# Side-Chain Changes in a Minibinder Against a Redoxin Domain-Containing Protein

The target was a redoxin domain-containing protein from Actinomycetota, a family built on the thioredoxin fold. The binder was a 63-residue helical minibinder. Every structure and binding outcome described here was computed from modelled complexes, not measured.

Target sequence: MRKIIAIITCSLLLASCSAPSTKKSDAIGEIVSCTTINTDRITTKGTVLPCLDGGPGIVMEALRGPVVVNVWGSWCAPCIEEMPYFVALAETGKINIVGVDVEEKNVAAGKKFALSHGMNWPILYDPDGRTKALYGMGVPVTWYINAKGEVAYRHVGLVKSRKILFDEVRKYLDVDL

Starting binder sequence: RRRRLRRFRRLMRRYKPEEYREHRQTMRQQRRDDGEDDDDEDEDLYTLYQYYYGNPLLAGVFQ

The predicted pose of the binder on its target:
């Protein structure tokens, strides 16, 4: 009888050990702040965007790379399709990602979308599309911005594979993935 | 899906012809950069369709 109880206790401990508790679970409830976005400290005039978390954001013209900028909206079906590739890129820890949430009716829609799709990076909030020069005729758009703040490449539309995204990061930002 | 894209192509060419031309040129160049040589107007058009009809802020832009 006591050996059967010990087996059950061991099985419960194994179940506890196999219960996934990932860092993503902690991020699901919160939008990442924008305080870690790399900016030059001199550029103070331009398009000011707040952070999706409700805190301070940046002057867009001050943004410096190397960074991948992903422009999306909560209403964007193809943005869902590519998002796993950006999650995989972020998980490498090798390159910063900055999101830009554009053309939103309300901030809650953008937050829900970001949390639902595992966006564990800073997201700037542009509900009125003030940054339309970044995305022109639609989303998603992905920008590759180098250390000088120059746009090395702009990928318009869906990034169709993890390979394409990772190849573009290596090619345009010179990151070892 | 094809009938909606044909109607949408006419709307883009009529009301936003410069934007349509620029988008097409961008997408062709991007395919060349990726090593693809296939022109696909329907795919390029579908990206724009999803933007204009998926975005609630753009409702009624082609009234």

In the starting model, the binder's helix 2 lay along target residues Tyr153 to Val156. Its Gln30 hydrogen-bonded to His155 and to the backbone of Val156, its Asp33 hydrogen-bonded to Tyr153, and its Asp34 sat near the like-charged Glu168. Helix 3 and the loop after it covered a second region. There the binder's Tyr51 packed on target Trp75, Glu103, Met137 and Gly138, while Glu43 formed a salt bridge with Lys160. This design was the first baseline; each variant below was compared with the baseline of its moment.

1. The binder bearing Tyr51Met and Asn55Met was predicted to stick to the target far worse than the baseline. Tyr51, in helix 3, had packed on target Trp75 and hydrogen-bonded to Glu103 and Lys132; Asn55, in the following loop, had also contacted Trp75 and Glu103. Neither methionine could be placed reliably. Methionine is a poor substitute for such polar contacts, which may explain the loss, though the pair cannot be separated. The baseline stood.

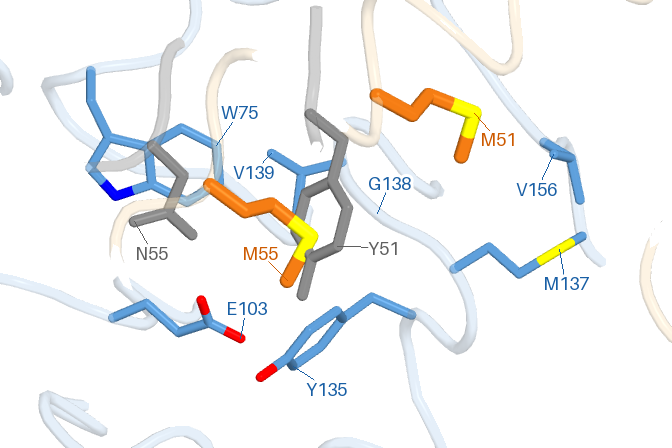
Close-up of Tyr51Met and Asn55Met, with old side chains in gray, new ones in orange, and target residues including Trp75, Glu103 and Met137 in blue. Dashes in these pictures mark polar contacts in a single prediction; the text goes by what most predictions agree on, which may be fewer bonds.

2. With Arg4Glu and Ala59Pro swapped in, the binder ended up as a weaker binder by prediction. Position 4 is in helix 1 and position 59 in the C-terminal loop, and neither touched the target before or after. Elsewhere, the binder's Tyr46 gained packing on target Pro78 and Leu57 lost Lys105. These contacts do not explain the result, and the baseline was kept.

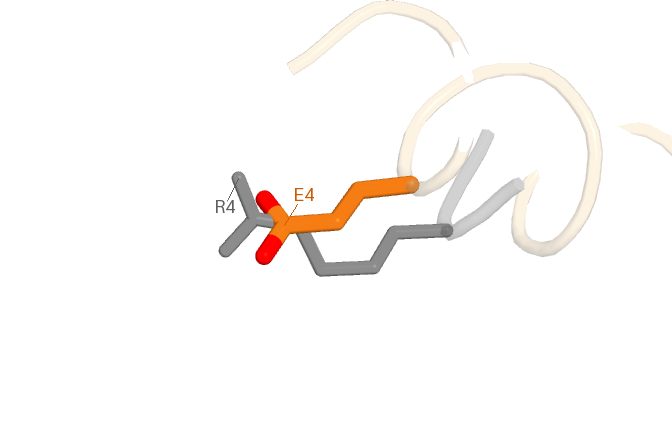
Close-up of Arg4Glu, with no target residue close enough to be drawn.

3. Annotation for Tyr52Ser: strongly affinity-reducing, as predicted. In helix 3, Tyr52 had packed on target Met137, and the serine that replaced it had no dependable position in the model. Serine is small and polar, so the likely cost was the aromatic surface against Met137. The baseline was unchanged.

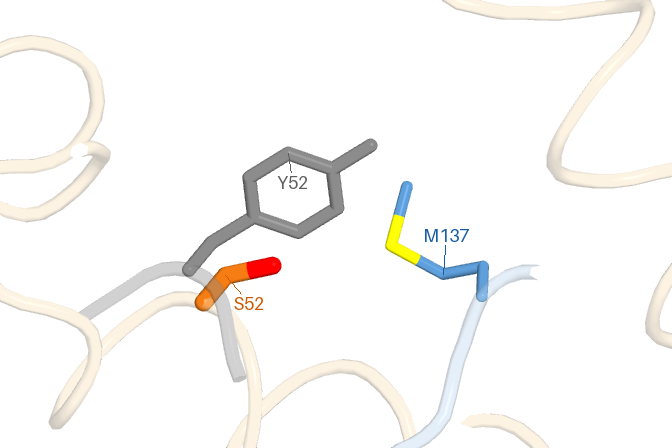
Close-up of Tyr52Ser beside target Met137.

4. After Asp34His, the binder was predicted to hold on to the target more tightly than the baseline did. Asp34, in helix 2, had placed a negative charge near target Glu168; His34 hydrogen-bonded to that glutamate instead. Relief of the like-charge clash probably helped, even though the binder's Glu19 and Leu48 lost packing on Met137. His34 was carried forward in the new baseline.

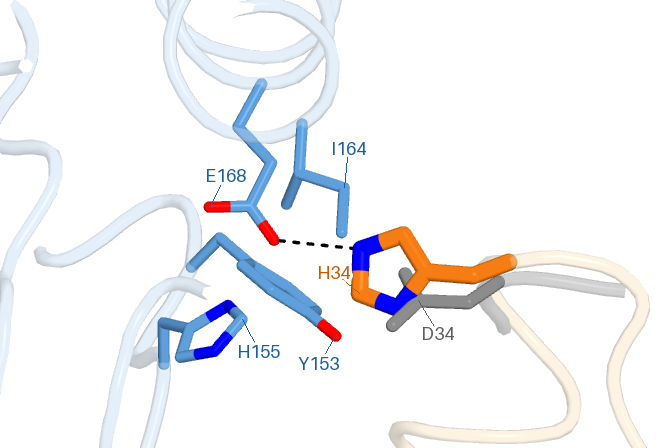
Close-up of Asp34His with target Tyr153, His155, Ile164 and Glu168.

5. The variant with Gln30Ser and His34Phe was scored against the new baseline, and its predicted binding was judged far worse. Gln30 had bonded to target His155 and the Val156 backbone, and His34 to Glu168. Neither replacement settled into a trustworthy pose. Serine is shorter than glutamine and phenylalanine's side chain cannot hydrogen-bond, so lost polar contacts are a likely cause, with the shares unknown. The baseline remained.

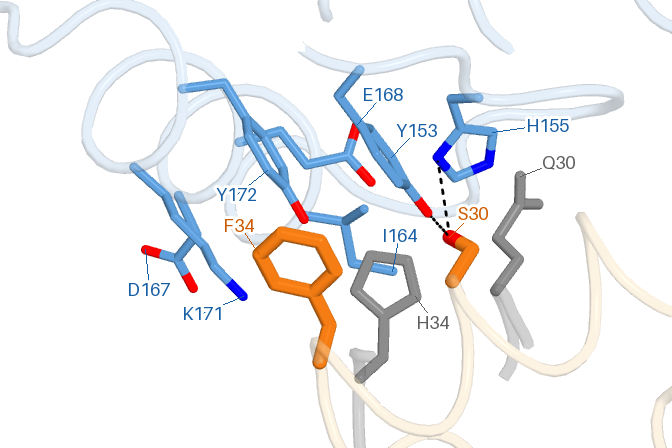
Close-up of Gln30Ser and His34Phe, with target residues including Tyr153, His155 and Glu168.

6. In silico, the affinity of the variant with Gln30Leu and Leu57Lys declined sharply relative to the baseline. Leucine at position 30, in helix 2, cannot make glutamine's hydrogen bonds to target His155 and Val156. Leu57, in the C-terminal loop, had packed on Glu103. Both new side chains were modelled without confidence, and the lost polar contacts at position 30 are only a probable contributor. Neither change was kept.

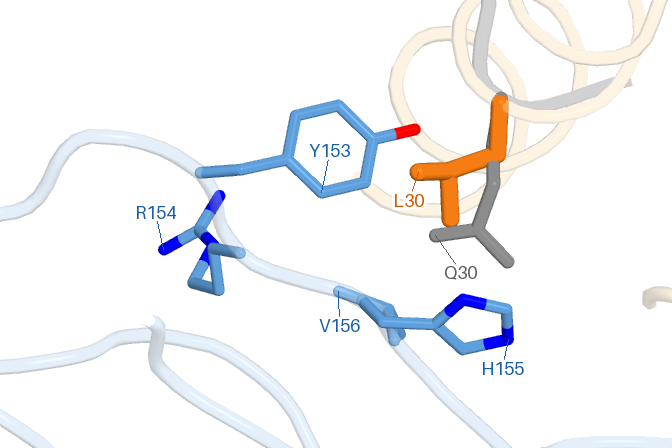
Close-up of Gln30Leu, laid onto the earlier design's pose, with target Tyr153, Arg154, His155 and Val156.

7. The binder bearing His23Ala and Asp33Ser was predicted to stick to the target worse than the baseline. Both positions lie in helix 2. Ala23 still packed on target Met137, but Ser33 made only slight contact with Tyr153, where Asp33 had formed a hydrogen bond. That lost bond probably mattered, although the paired change leaves doubt. A new salt bridge from the binder's Glu36 to Lys160 did not compensate, and the baseline stayed.

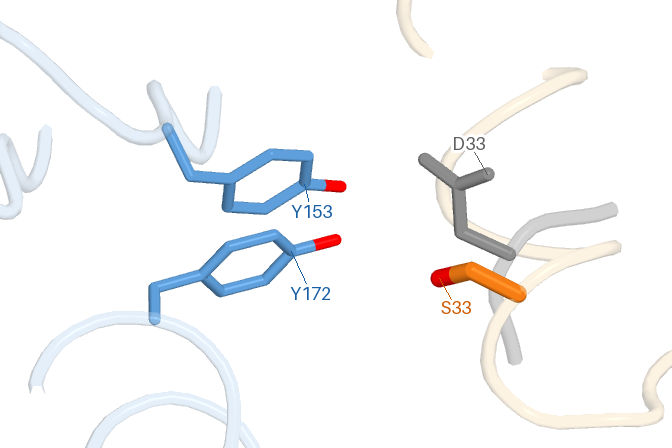
Close-up of Asp33Ser with target Tyr153 and Tyr172.

8. With Gln50Trp swapped in, the binder ended up binding about like the baseline, by prediction. In helix 3, Gln50 had packed on target Pro78; Trp50 covered Ala77 as well, and the binder's Tyr46 gained contacts with Pro78 and Glu81. Met27, however, lost its packing on Val156, which may have offset the added aromatic surface. The change was not adopted.

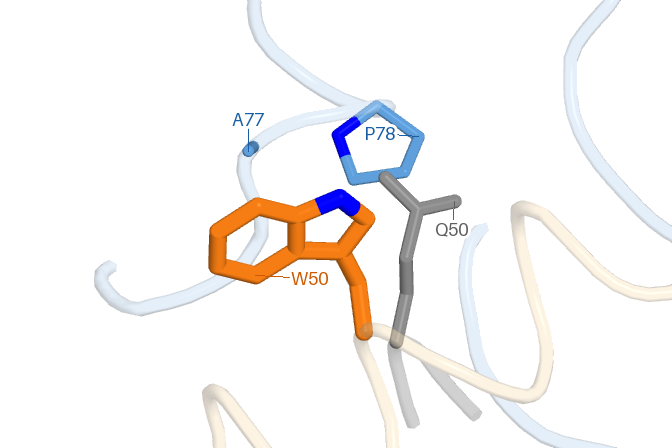
Close-up of Gln50Trp with target Ala77 and Pro78.

9. Annotation for Glu22Met with Asp33Trp: strongly affinity-reducing, as predicted. In helix 2, Glu22 had packed on target Met137, and Met22 made no steady contact. Trp33 left Tyr153 for Lys171 and Tyr172, forming a hydrogen bond with the latter. Other binder residues gained packing on Met137, yet the prediction still fell. Loss of the small, acidic partner for Tyr153 may be part of the reason. The baseline held.

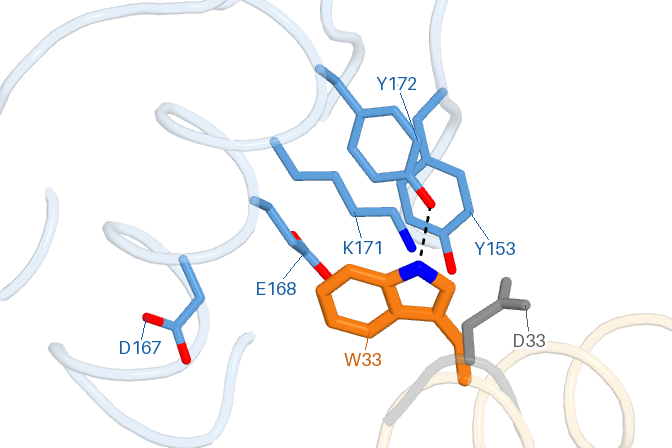
Close-up of Asp33Trp with target Tyr153, Asp167, Glu168, Lys171 and Tyr172.

10. After Tyr51Gln, the binder was predicted to hold on to the target far more loosely than the baseline did. Here helix 3 lost the ring that had packed on target Trp75, Glu103, Gly138 and Val139 and whose residue had hydrogen-bonded to Glu103 and Lys132. The glutamine had no reliable placement. Since glutamine is itself polar, the missing aromatic surface is a likely cause. Tyr51 stayed in the baseline.

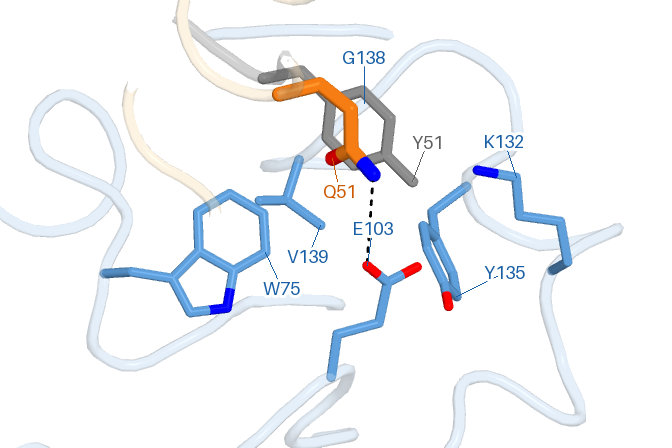
Close-up of Tyr51Gln, with target residues including Trp75, Glu103 and Lys132.

11. The Gln30His variant was scored against the baseline, and its predicted binding was judged far worse. His30, in helix 2, still hydrogen-bonded to the target's Val156 backbone and packed on His155, but its other hydrogen bond went to Tyr153 rather than His155. The binder's His23 also lost Met137. So large a drop is not fully explained by these shifts. Gln30 was retained.

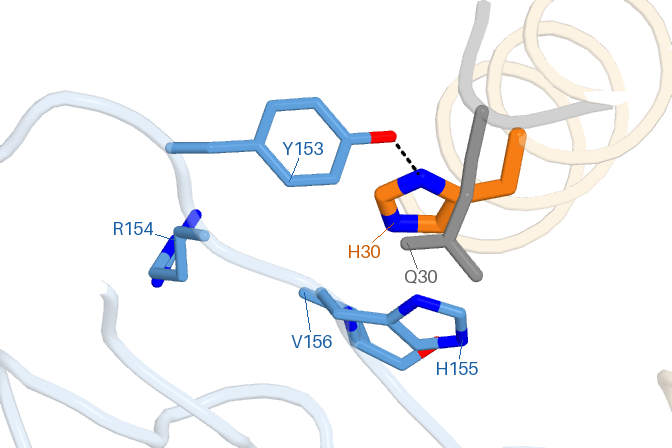
Close-up of Gln30His with target Tyr153, Arg154, His155 and Val156.

12. In silico, the affinity of the variant with Glu36Trp and Gln50Ala improved over the baseline. Glu36, in the loop after helix 2, had made no steady contact, whereas Trp36 packed on target Ile164, a plausible hydrophobic match. Ala50, in helix 3, still packed on Pro78. Elsewhere, the binder's Arg1 formed a salt bridge with Glu81, and Tyr46 hydrogen-bonded to it. The benefit cannot be assigned to either change; both entered the new baseline.

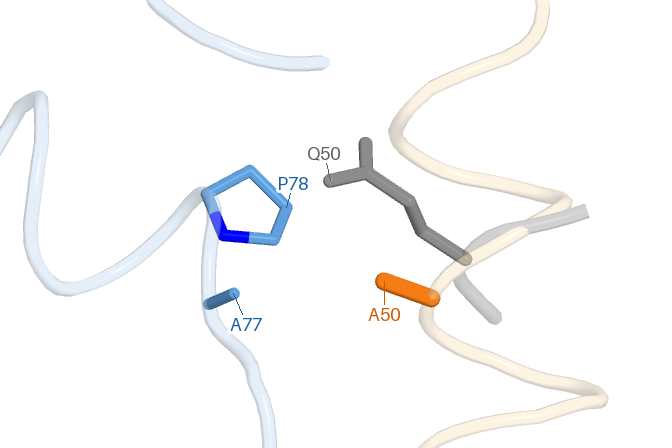
Close-up of Gln50Ala with target Ala77 and Pro78.

13. The binder bearing Gln30Trp was predicted to stick to the target far worse than the baseline. Glutamine's hydrogen bonds to target His155 and the Val156 backbone were again at stake in helix 2, and the tryptophan could not be positioned with confidence. Its much larger side chain probably does not fit the space glutamine occupied. The baseline was unchanged.

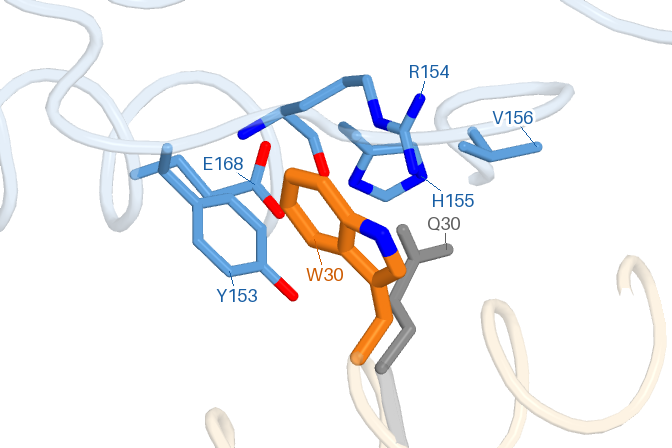
Close-up of Gln30Trp, laid onto the earlier design's pose, with target residues including Tyr153, His155 and Val156.

14. With Trp36Asp and Thr47Tyr swapped in, the binder ended up as a weaker binder by prediction. Asp36 lost the loop's packing on target Ile164. In helix 3, Tyr47 kept Gly138, Val139 and Gly157 and added a hydrogen bond to the Met137 backbone. The salt bridge from the binder's Arg1 to Glu81 disappeared. Losing the hydrophobic Trp36 may have outweighed the gains, but the pair was not separated. Neither change was kept.

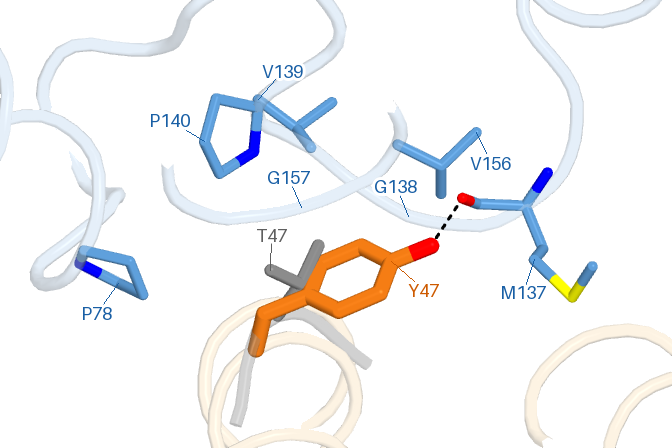
Close-up of Thr47Tyr, with target residues including Met137, Gly138, Val139 and Gly157.

15. Annotation for Thr47Lys: strongly affinity-reducing, as predicted. Thr47, in helix 3, had packed on target Gly138, Val139 and Gly157; Lys47 only grazed Val156 and Gly157. The binder's Arg1 also lost its salt bridge with Glu81, while Glu43 gained one with Lys160. A long, charged side chain probably suits this largely nonpolar patch poorly. Thr47 remained in the baseline.

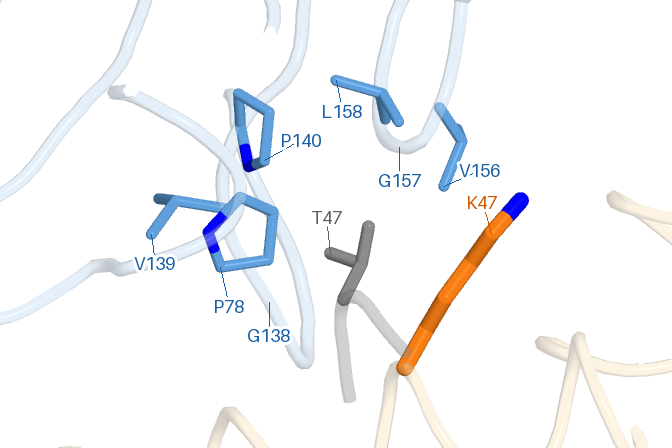
Close-up of Thr47Lys, with target residues including Gly138, Val139, Val156 and Gly157.

16. After Glu43Arg, the binder was predicted to hold on to the target far more loosely than the baseline did. Glu43, in helix 3, had made only slight contact with target Lys160 in this baseline, and Arg43 had no dependable pose. Putting a positive charge near a lysine likely brought repulsion in place of attraction. Glu43 was kept.

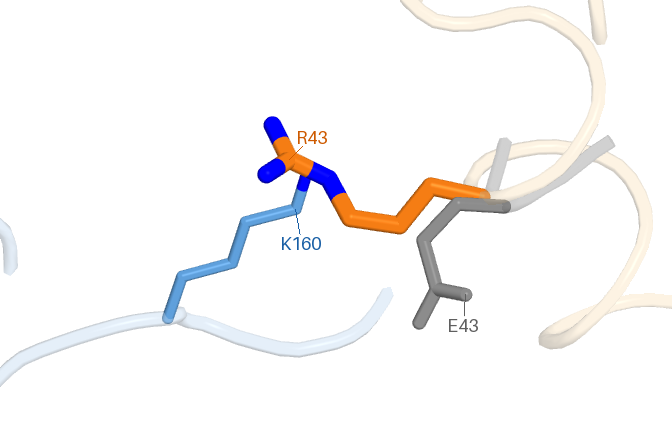
Close-up of Glu43Arg, laid onto the earlier design's pose, with target Lys160.

17. The variant with Thr47Pro and Leu48Val was scored against the baseline, and its predicted binding was judged better. Both positions are in helix 3. Pro47 kept packing on target Gly157 but gave up Gly138 and Val139, and Val48 still packed on Met137. The contacts do not account for the gain, nor show which change produced it. Both were carried into the new baseline.

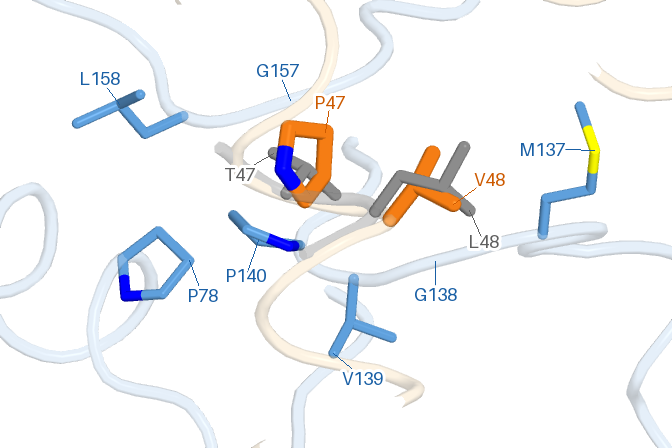
Close-up of Thr47Pro and Leu48Val, with target residues including Met137, Gly138 and Gly157.

18. In silico, the affinity of the Leu58Gly variant was roughly on par with the baseline. Position 58, in the C-terminal loop, had no steady target contact with either residue, which fits the small effect. The binder's His34 and Trp36 gained packing on Glu168 and His155, without a clear benefit. Leu58 was kept.

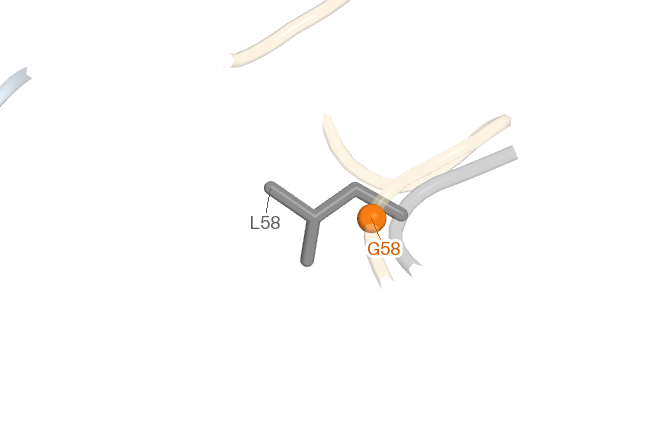
Close-up of Leu58Gly, with no target residue close enough to be drawn.

The overall best was therefore the baseline from variant 17, carrying Asp34His, Glu36Trp, Thr47Pro, Leu48Val and Gln50Ala. It was predicted to bind far better than the starting design.

Final binder sequence: RRRRLRRFRRLMRRYKPEEYREHRQTMRQQRRDHGWDDDDEDEDLYPVYAYYYGNPLLAGVFQ

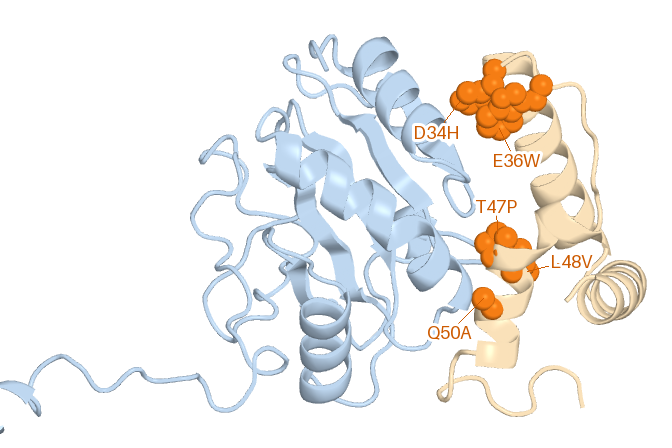
The whole final complex, with the target in pale blue, the binder in pale orange, and side chains that differ from the start as orange spheres.

## What this target wants from a binder

The predictions favor a binder with a polar helix 2 and an aromatic anchor in helix 3. Gln30 should stay, facing target His155 and Val156: histidine and tryptophan each lost heavily alone, as did serine and leucine within pairs. Tyr51, set against Trp75, Glu103 and Lys132, also appears essential, since glutamine alone and methionine in a pair both lost heavily. Tyr52 should not become serine.

Charge should complement the target. An acid suits position 43 near Lys160, where arginine did badly, and histidine is preferred to aspartate at position 34 near Glu168. Asp33 appears to suit Tyr153, though its replacements were tested only in pairs.

Other preferences are less certain. Trp36 against Ile164 belonged to a favorable pair, as did Pro47 with Val48. Lysine at position 47 is best avoided. Position 50, against Pro78, seems tolerant: tryptophan was neutral and alanine came within a favorable pair. More contacts alone did not ensure a better prediction.